# Design review of an antibody Fv against a lactose-specific EIIA component

The target was the lactose-specific EIIA component of a Coriobacteriaceae phosphotransferase system (PTS). Its site was mostly helical, mixing hydrophobic, polar and charged side chains.

Target sequence: MDKEAVQMMSFQLVAHVGEATAHFTEAIKFAREGDFEAVDREIKAGDAEIIEAHNSQTDLLRCEVTGEEIEFSLLLVHAQDHLMTTIVFERVAKELIEVYRELREVRDAK

Starting Fv: VH: QVQLVQSGAEVKKPGSSVKVSCKASGGTFNSYIIHWVRQAPGQGLEWIGRIIPVINLRNYNQKFKGRATITADKSTSTAYMELSSLRSEDTAVYYCAREVNAFNRGIDYWGQGTLVTVSS VL: QIQLTQSPSSLSASVGDRVTITCSASSSVAVVYWYQQKPGKAPKAWIYYSFKLQSGVPSRFSGSGSGTDYTLTISSLQPEDFATYYCQQKENYIYTFGGGTKVEIK

All structures and outcomes here came from computation, and no affinity was measured. Numbering is sequential along each chain rather than by an antibody scheme. Binder residues are marked heavy or light, and all other numbered residues belong to the target.

## 1. Light Tyr49 to Lys

The first mutant changed light tyrosine 49 to lysine in CDR-L2. The tyrosine lay against Ala45, Ala48 and Glu49, hydrogen-bonding to the last. With this replacement, binding was expected to increase over the starting design.

The lysine formed salt bridges with Glu19 and Glu49 and a hydrogen bond to His23, suggesting that its slender, amine-tipped side chain fitted this acidic spot. The mutant became the running best.

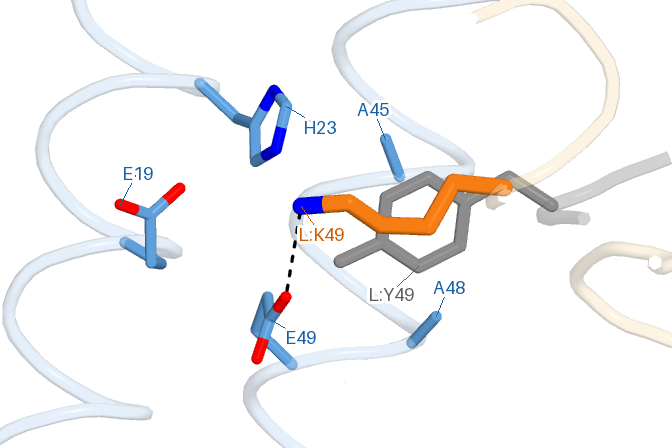
Light tyrosine 49 (gray) to lysine (orange), with target Glu19, His23 and Glu49 in blue. Only one of the repeated predictions is pictured each time, with dashes for its possible hydrogen bonds; the text goes by what most predictions agree on, which may be fewer bonds.

## 2. Heavy Asn101 to Leu

Heavy asparagine 101 to leucine replaced a CDR-H3 amide that hydrogen-bonded to Gln12, His16 and Glu52. Weaker binding was computed.

Leucine still touched Gln12, but hydrogen bonding survived only through backbone, to Gln12 and His16. Losing the amide's polar contacts probably accounted for the cost.

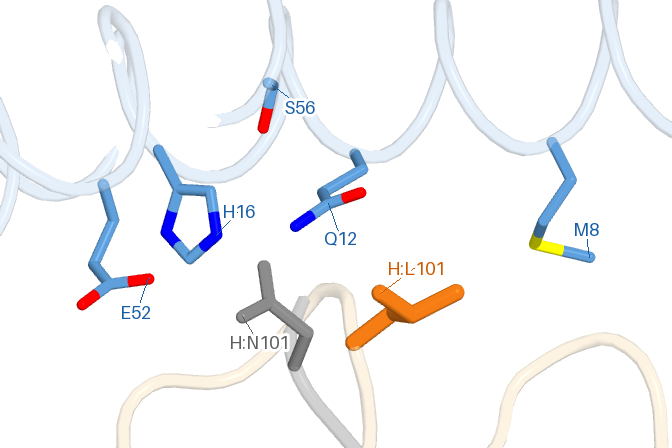
Heavy asparagine 101 to leucine, with Gln12, His16 and Glu52.

## 3. Heavy Asn104 to Tyr

Heavy asparagine 104 to tyrosine altered a CDR-H3 residue that rested on Glu49 and hydrogen-bonded to it. Predicted binding deteriorated sharply against the running best.

No reliable bound arrangement emerged, so new contacts could not be assigned. The space may suit only a small polar side chain.

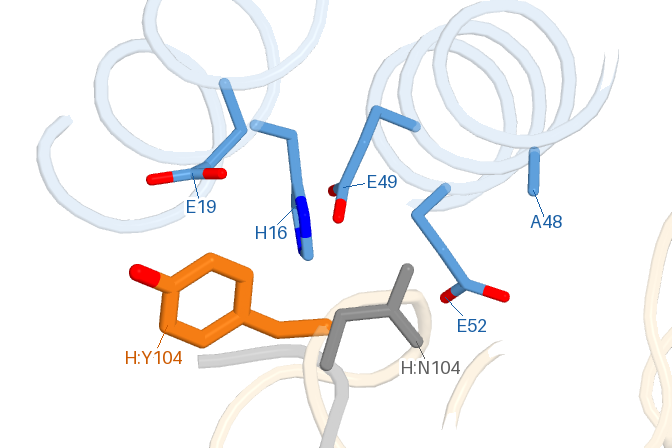
Heavy asparagine 104 to tyrosine, overlaid on the earlier pose near Glu19, Glu49 and Glu52.

## 4. Light Tyr93 to Arg

Light tyrosine 93 to arginine changed CDR-L3, where the tyrosine leaned on Asn55 and hydrogen-bonded to its backbone and to Asp59. The prediction was a better binder.

Arginine stayed against Asn55 and made a salt bridge with Asp59, a charge pair that likely outweighed the neutral hydrogen bonds. It joined light Lys49 in the running best.

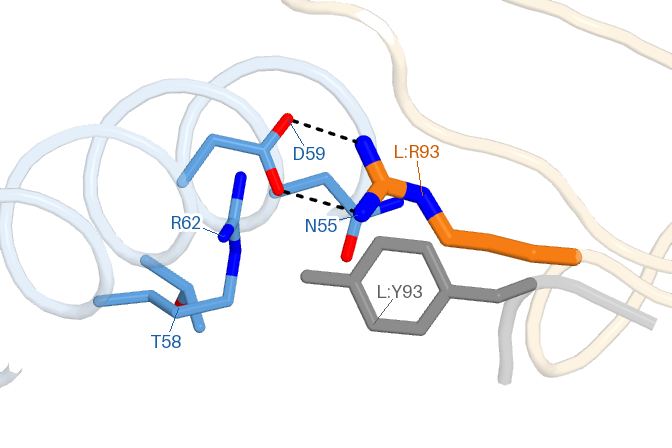
Light tyrosine 93 to arginine, with Asn55 and Asp59.

## 5. Heavy Asn101 to Leu

Heavy asparagine 101 to leucine recurred on the new running best, where the amide touched Gln12 and hydrogen-bonded to His16 and Glu52. The computed verdict was essentially unchanged binding.

Leucine retained the Gln12 packing and a backbone bond to His16. Asparagine here lacked its Gln12 hydrogen bond, so perhaps there was less to lose. The replacement was not kept.

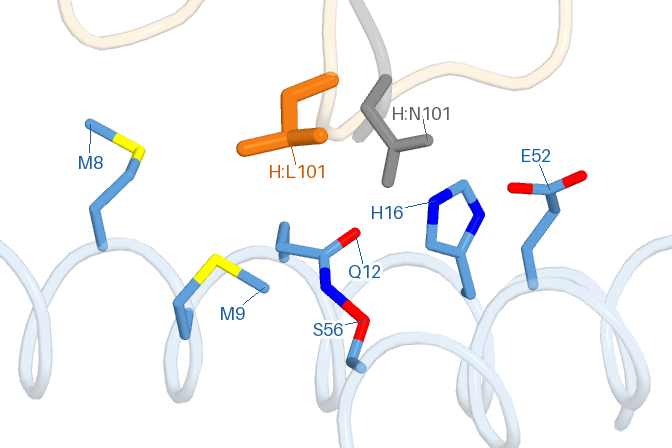
Heavy asparagine 101 to leucine, with Met9, Gln12, His16 and Glu52.

## 6. Heavy Ser31 to Ala

Heavy serine 31 to alanine removed a hydroxyl from a CDR-H1 residue touching Met8. Binding was expected to stay about level with the running best.

Alanine also touched Met8, suggesting that the hydroxyl contributed little against this nonpolar neighbour. Serine stayed.

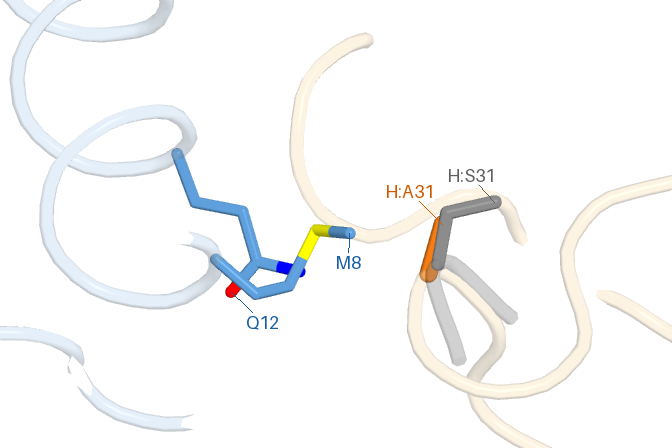
Heavy serine 31 to alanine, with Met8 and Gln12.

## 7. Light Lys90 to His

Light lysine 90 to histidine replaced the CDR-L3 salt-bridge partner of Glu52. The calculation gave weaker binding.

Histidine only grazed Glu52. Shorter and mostly uncharged at neutral pH, it was probably a poor substitute in that ion pair.

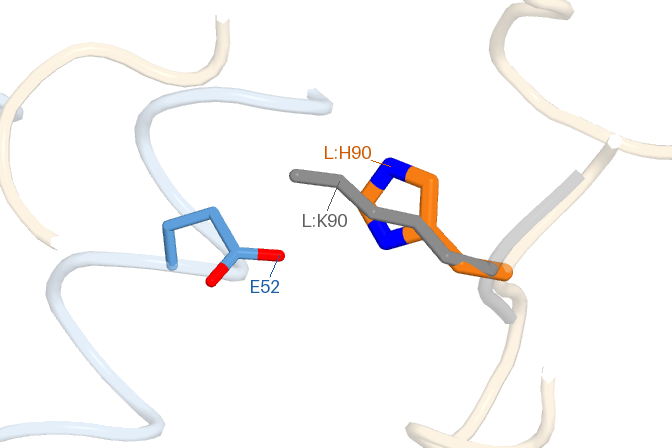
Light lysine 90 to histidine, with Glu52.

## 8. Light Lys49 to Glu

Light lysine 49 to glutamate reversed the charge of a residue that bridged Glu19 and Glu49, hydrogen-bonded to His23 and touched Ala45. Modelled binding deteriorated greatly.

The Fv could not be placed with confidence. Repulsion from the two target glutamates was a likely cause.

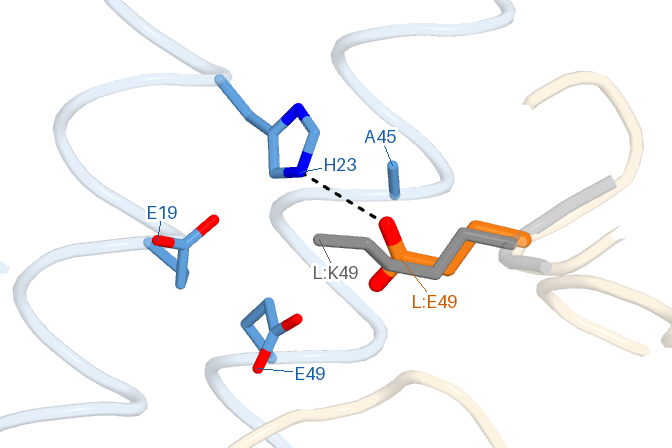
Light lysine 49 to glutamate, with Glu19, His23 and Glu49.

## 9. Light Phe51 to Asp

Light phenylalanine 51 to aspartate removed a CDR-L2 ring lying against Arg41 and Glu42. A far worse binder was predicted.

Aspartate still contacted Arg41 and even formed a salt bridge with it, while light Ser66 lost a hydrogen bond to Asp40. The new ion pair apparently could not replace broad aromatic packing, and Glu42 may have repelled the carboxylate.

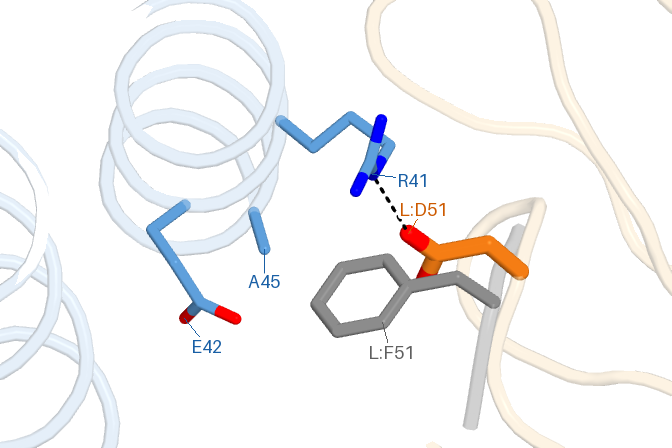
Light phenylalanine 51 to aspartate, with Arg41, Glu42 and Ala45.

## 10. Heavy Asn104 to Lys

Heavy asparagine 104 to lysine put a positive charge where the amide hydrogen-bonded to Glu49. The predicted verdict was greatly reduced binding.

The complex was too uncertain to show contacts. Since lysine fared badly despite acidic neighbours, as tyrosine had, size may have mattered more than charge.

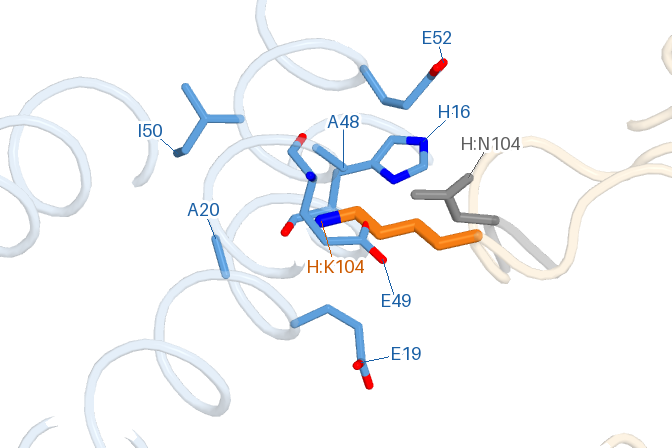
Heavy asparagine 104 to lysine, overlaid on the earlier pose near Glu19, Glu49 and Glu52.

## 11. Light Ala30 to Val

Light alanine 30 to valine enlarged a CDR-L1 residue that touched only Ala48. Binding was expected to rise relative to the running best.

Valine nestled against Lys44, Asp47, Ala48 and Ile51. Its branched side chain probably filled spare room along that helix face. The replacement was carried forward.

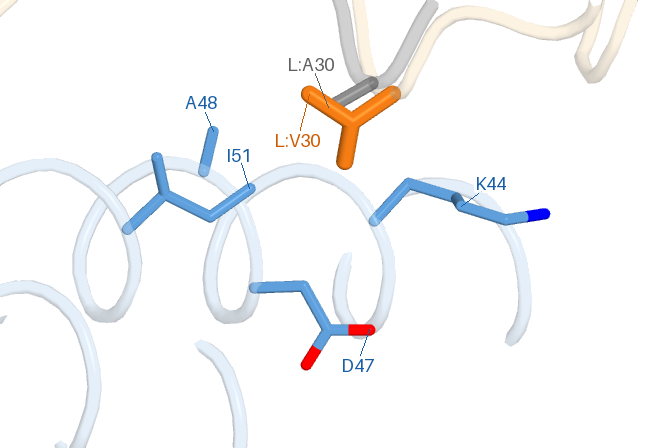
Light alanine 30 to valine, with Lys44, Asp47, Ala48 and Ile51.

## 12. Light Arg93 to Ser

Light arginine 93 to serine shortened the side chain that lay along Asn55 and paired with Asp59. Binding was computed to be weaker.

Serine scarcely reached Asn55, and the salt bridge vanished. Both length and charge seemed to matter.

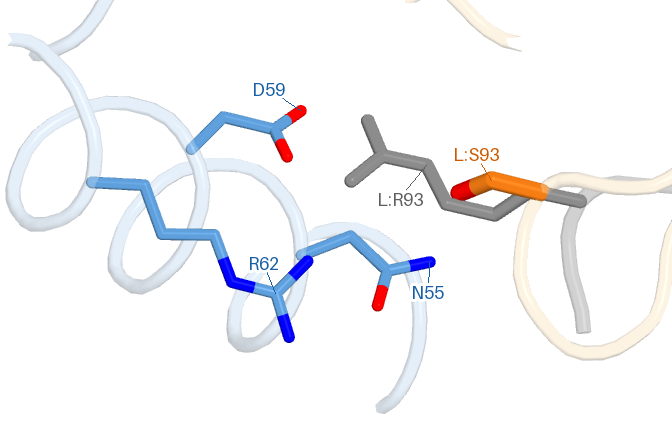
Light arginine 93 to serine, with Asn55, Asp59 and Arg62.

## 13. Light Lys49 to Tyr

Light lysine 49 to tyrosine restored the starting residue where lysine contacted Glu19, His23, Ala45 and Glu49. Predicted binding deteriorated.

Tyrosine recovered its original packing and its Glu49 hydrogen bond, but engaged neither Glu19 nor His23. As in the first mutant, the ring appeared to be worth less than lysine's polar network.

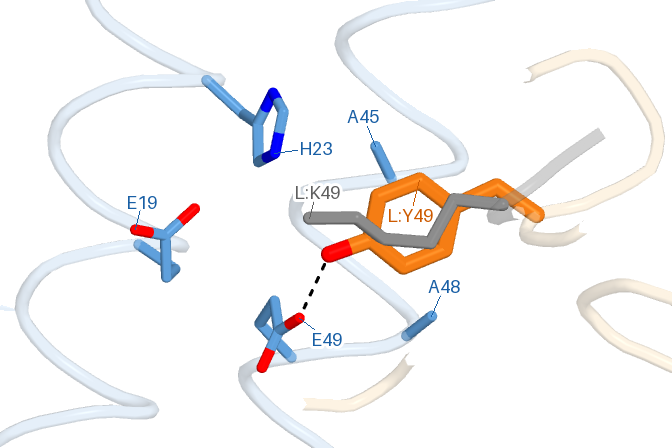
Light lysine 49 to tyrosine, with Glu19, His23, Ala48 and Glu49.

## 14. Light Arg93 to Gly

Light arginine 93 to glycine deleted the side chain contacting Asn55 and Asp59. The model indicated a much worse binder.

Glycine made no consistent contact with the target. Added loop flexibility may explain why the penalty exceeded serine's.

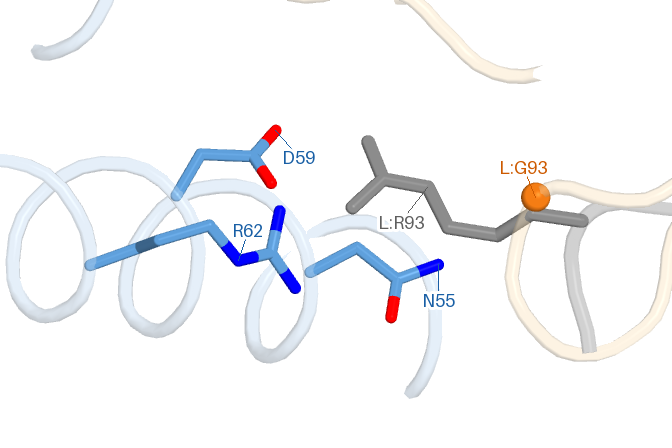
Light arginine 93 to glycine, with Asn55, Asp59 and Arg62.

## 15. Light Arg93 to Pro

Light arginine 93 to proline exchanged the same partner of Asn55 and Asp59 for a cyclic residue. The computed verdict was sharply reduced binding.

Proline merely brushed Arg62, and light Lys49 lost its salt bridge to Glu19. The constrained backbone may have reshaped CDR-L3 and shifted the wider interface.

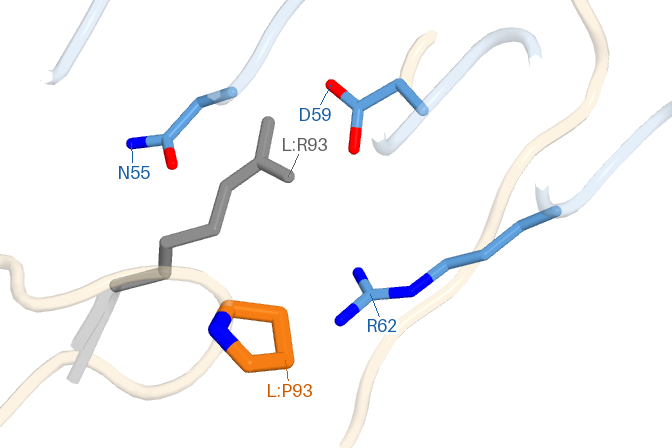
Light arginine 93 to proline, with Asn55, Asp59 and Arg62.

## 16. Light Lys49 to Arg

Light lysine 49 to arginine changed the basic residue contacting Glu19, His23, Ala45 and Glu49. Binding was expected to fall far below the running best.

Arginine kept both salt bridges and the His23 hydrogen bond, resting on Glu49 instead of Ala45. These contacts did not explain so large a drop, though the broader guanidinium group may have fitted poorly.

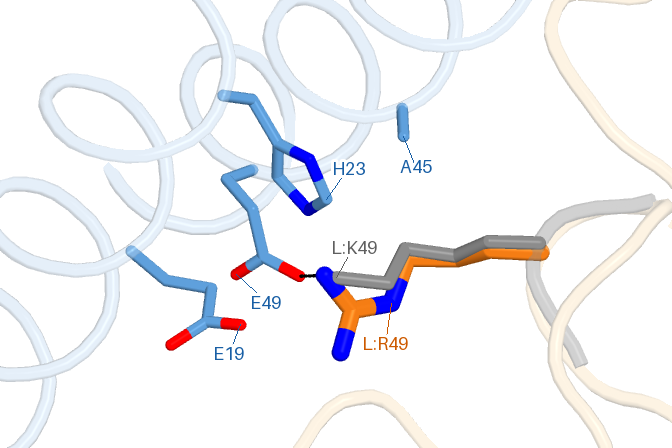
Light lysine 49 to arginine, with Glu19, His23, Ala45 and Glu49.

## 17. Heavy Asn30 to Leu

Heavy asparagine 30 to leucine altered a CDR-H1 residue that only skimmed Met8 and Gln12. Computed binding was about the same.

Leucine settled against Glu4, a contact probably too peripheral to matter. It was not adopted.

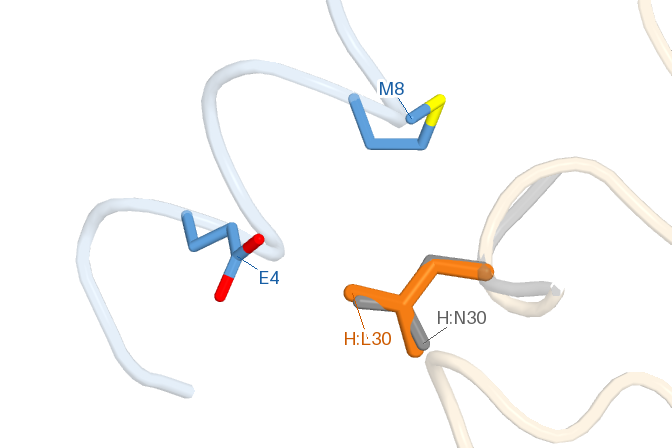
Heavy asparagine 30 to leucine, with Glu4 and Met8.

## 18. Heavy Asn30 to Trp

Heavy asparagine 30 to tryptophan placed a large ring where the amide grazed Met8 and Gln12. Predicted binding remained comparable to the running best.

Tryptophan found no stable target contact, suggesting that it faced solvent. Asparagine stayed.

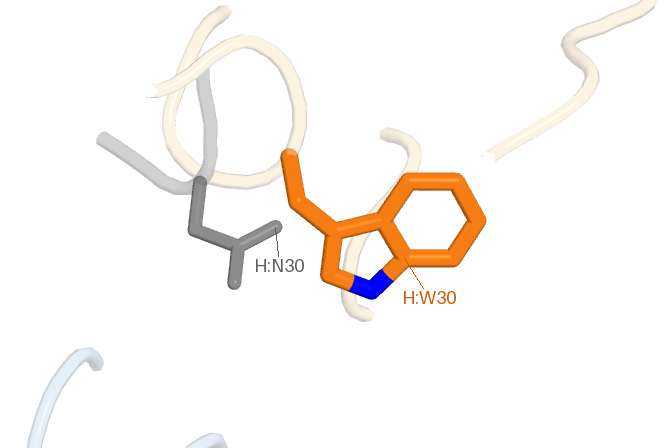
Heavy asparagine 30 to tryptophan, with no target residue near enough to draw.

## The final design and what the predictions favored

The overall best was mutant 11, combining light tyrosine 49 to lysine, light tyrosine 93 to arginine and light alanine 30 to valine. It was predicted to bind far better than the start, with a confidently modelled interface.

Final Fv: VH: QVQLVQSGAEVKKPGSSVKVSCKASGGTFNSYIIHWVRQAPGQGLEWIGRIIPVINLRNYNQKFKGRATITADKSTSTAYMELSSLRSEDTAVYYCAREVNAFNRGIDYWGQGTLVTVSS VL: QIQLTQSPSSLSASVGDRVTITCSASSSVVVVYWYQQKPGKAPKAWIYKSFKLQSGVPSRFSGSGSGTDYTLTISSLQPEDFATYYCQQKENRIYTFGGGTKVEIK

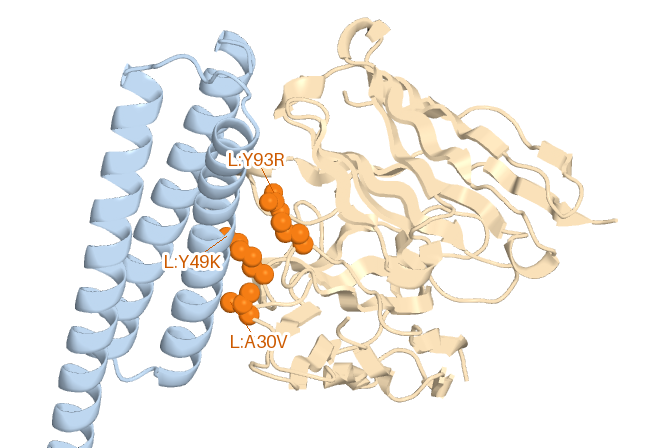
The final complex, with the target pale blue, the binder pale orange and side chains differing from the start as orange spheres.

The predictions favored particular basic residues facing the target's acids: light Lys49 at Glu19 and Glu49, light Lys90 at Glu52, and light Arg93 at Asp59. They also favored nonpolar packing, from branched light Val30 near Ala48 and Ile51 and from aromatic light Phe51 on Arg41 and Ala45.

In the heavy chain, compact polar Asn104 suited Glu49, and heavy Asn101 was the safer choice beside Gln12 and His16, with leucine at best level. Heavy Val54, heavy Ile55 and heavy Ala102 packed against Ala5, Met9 and Phe11 respectively, but were never varied. Heavy positions 30 and 31 tolerated the replacements tried without gain.

The predictions argued against acids at light 49 or 51, histidine at light 90, serine and especially glycine or proline at light 93, and large side chains at heavy 104. Matching charge was not enough: at light 49 they preferred lysine to every alternative tried, including arginine.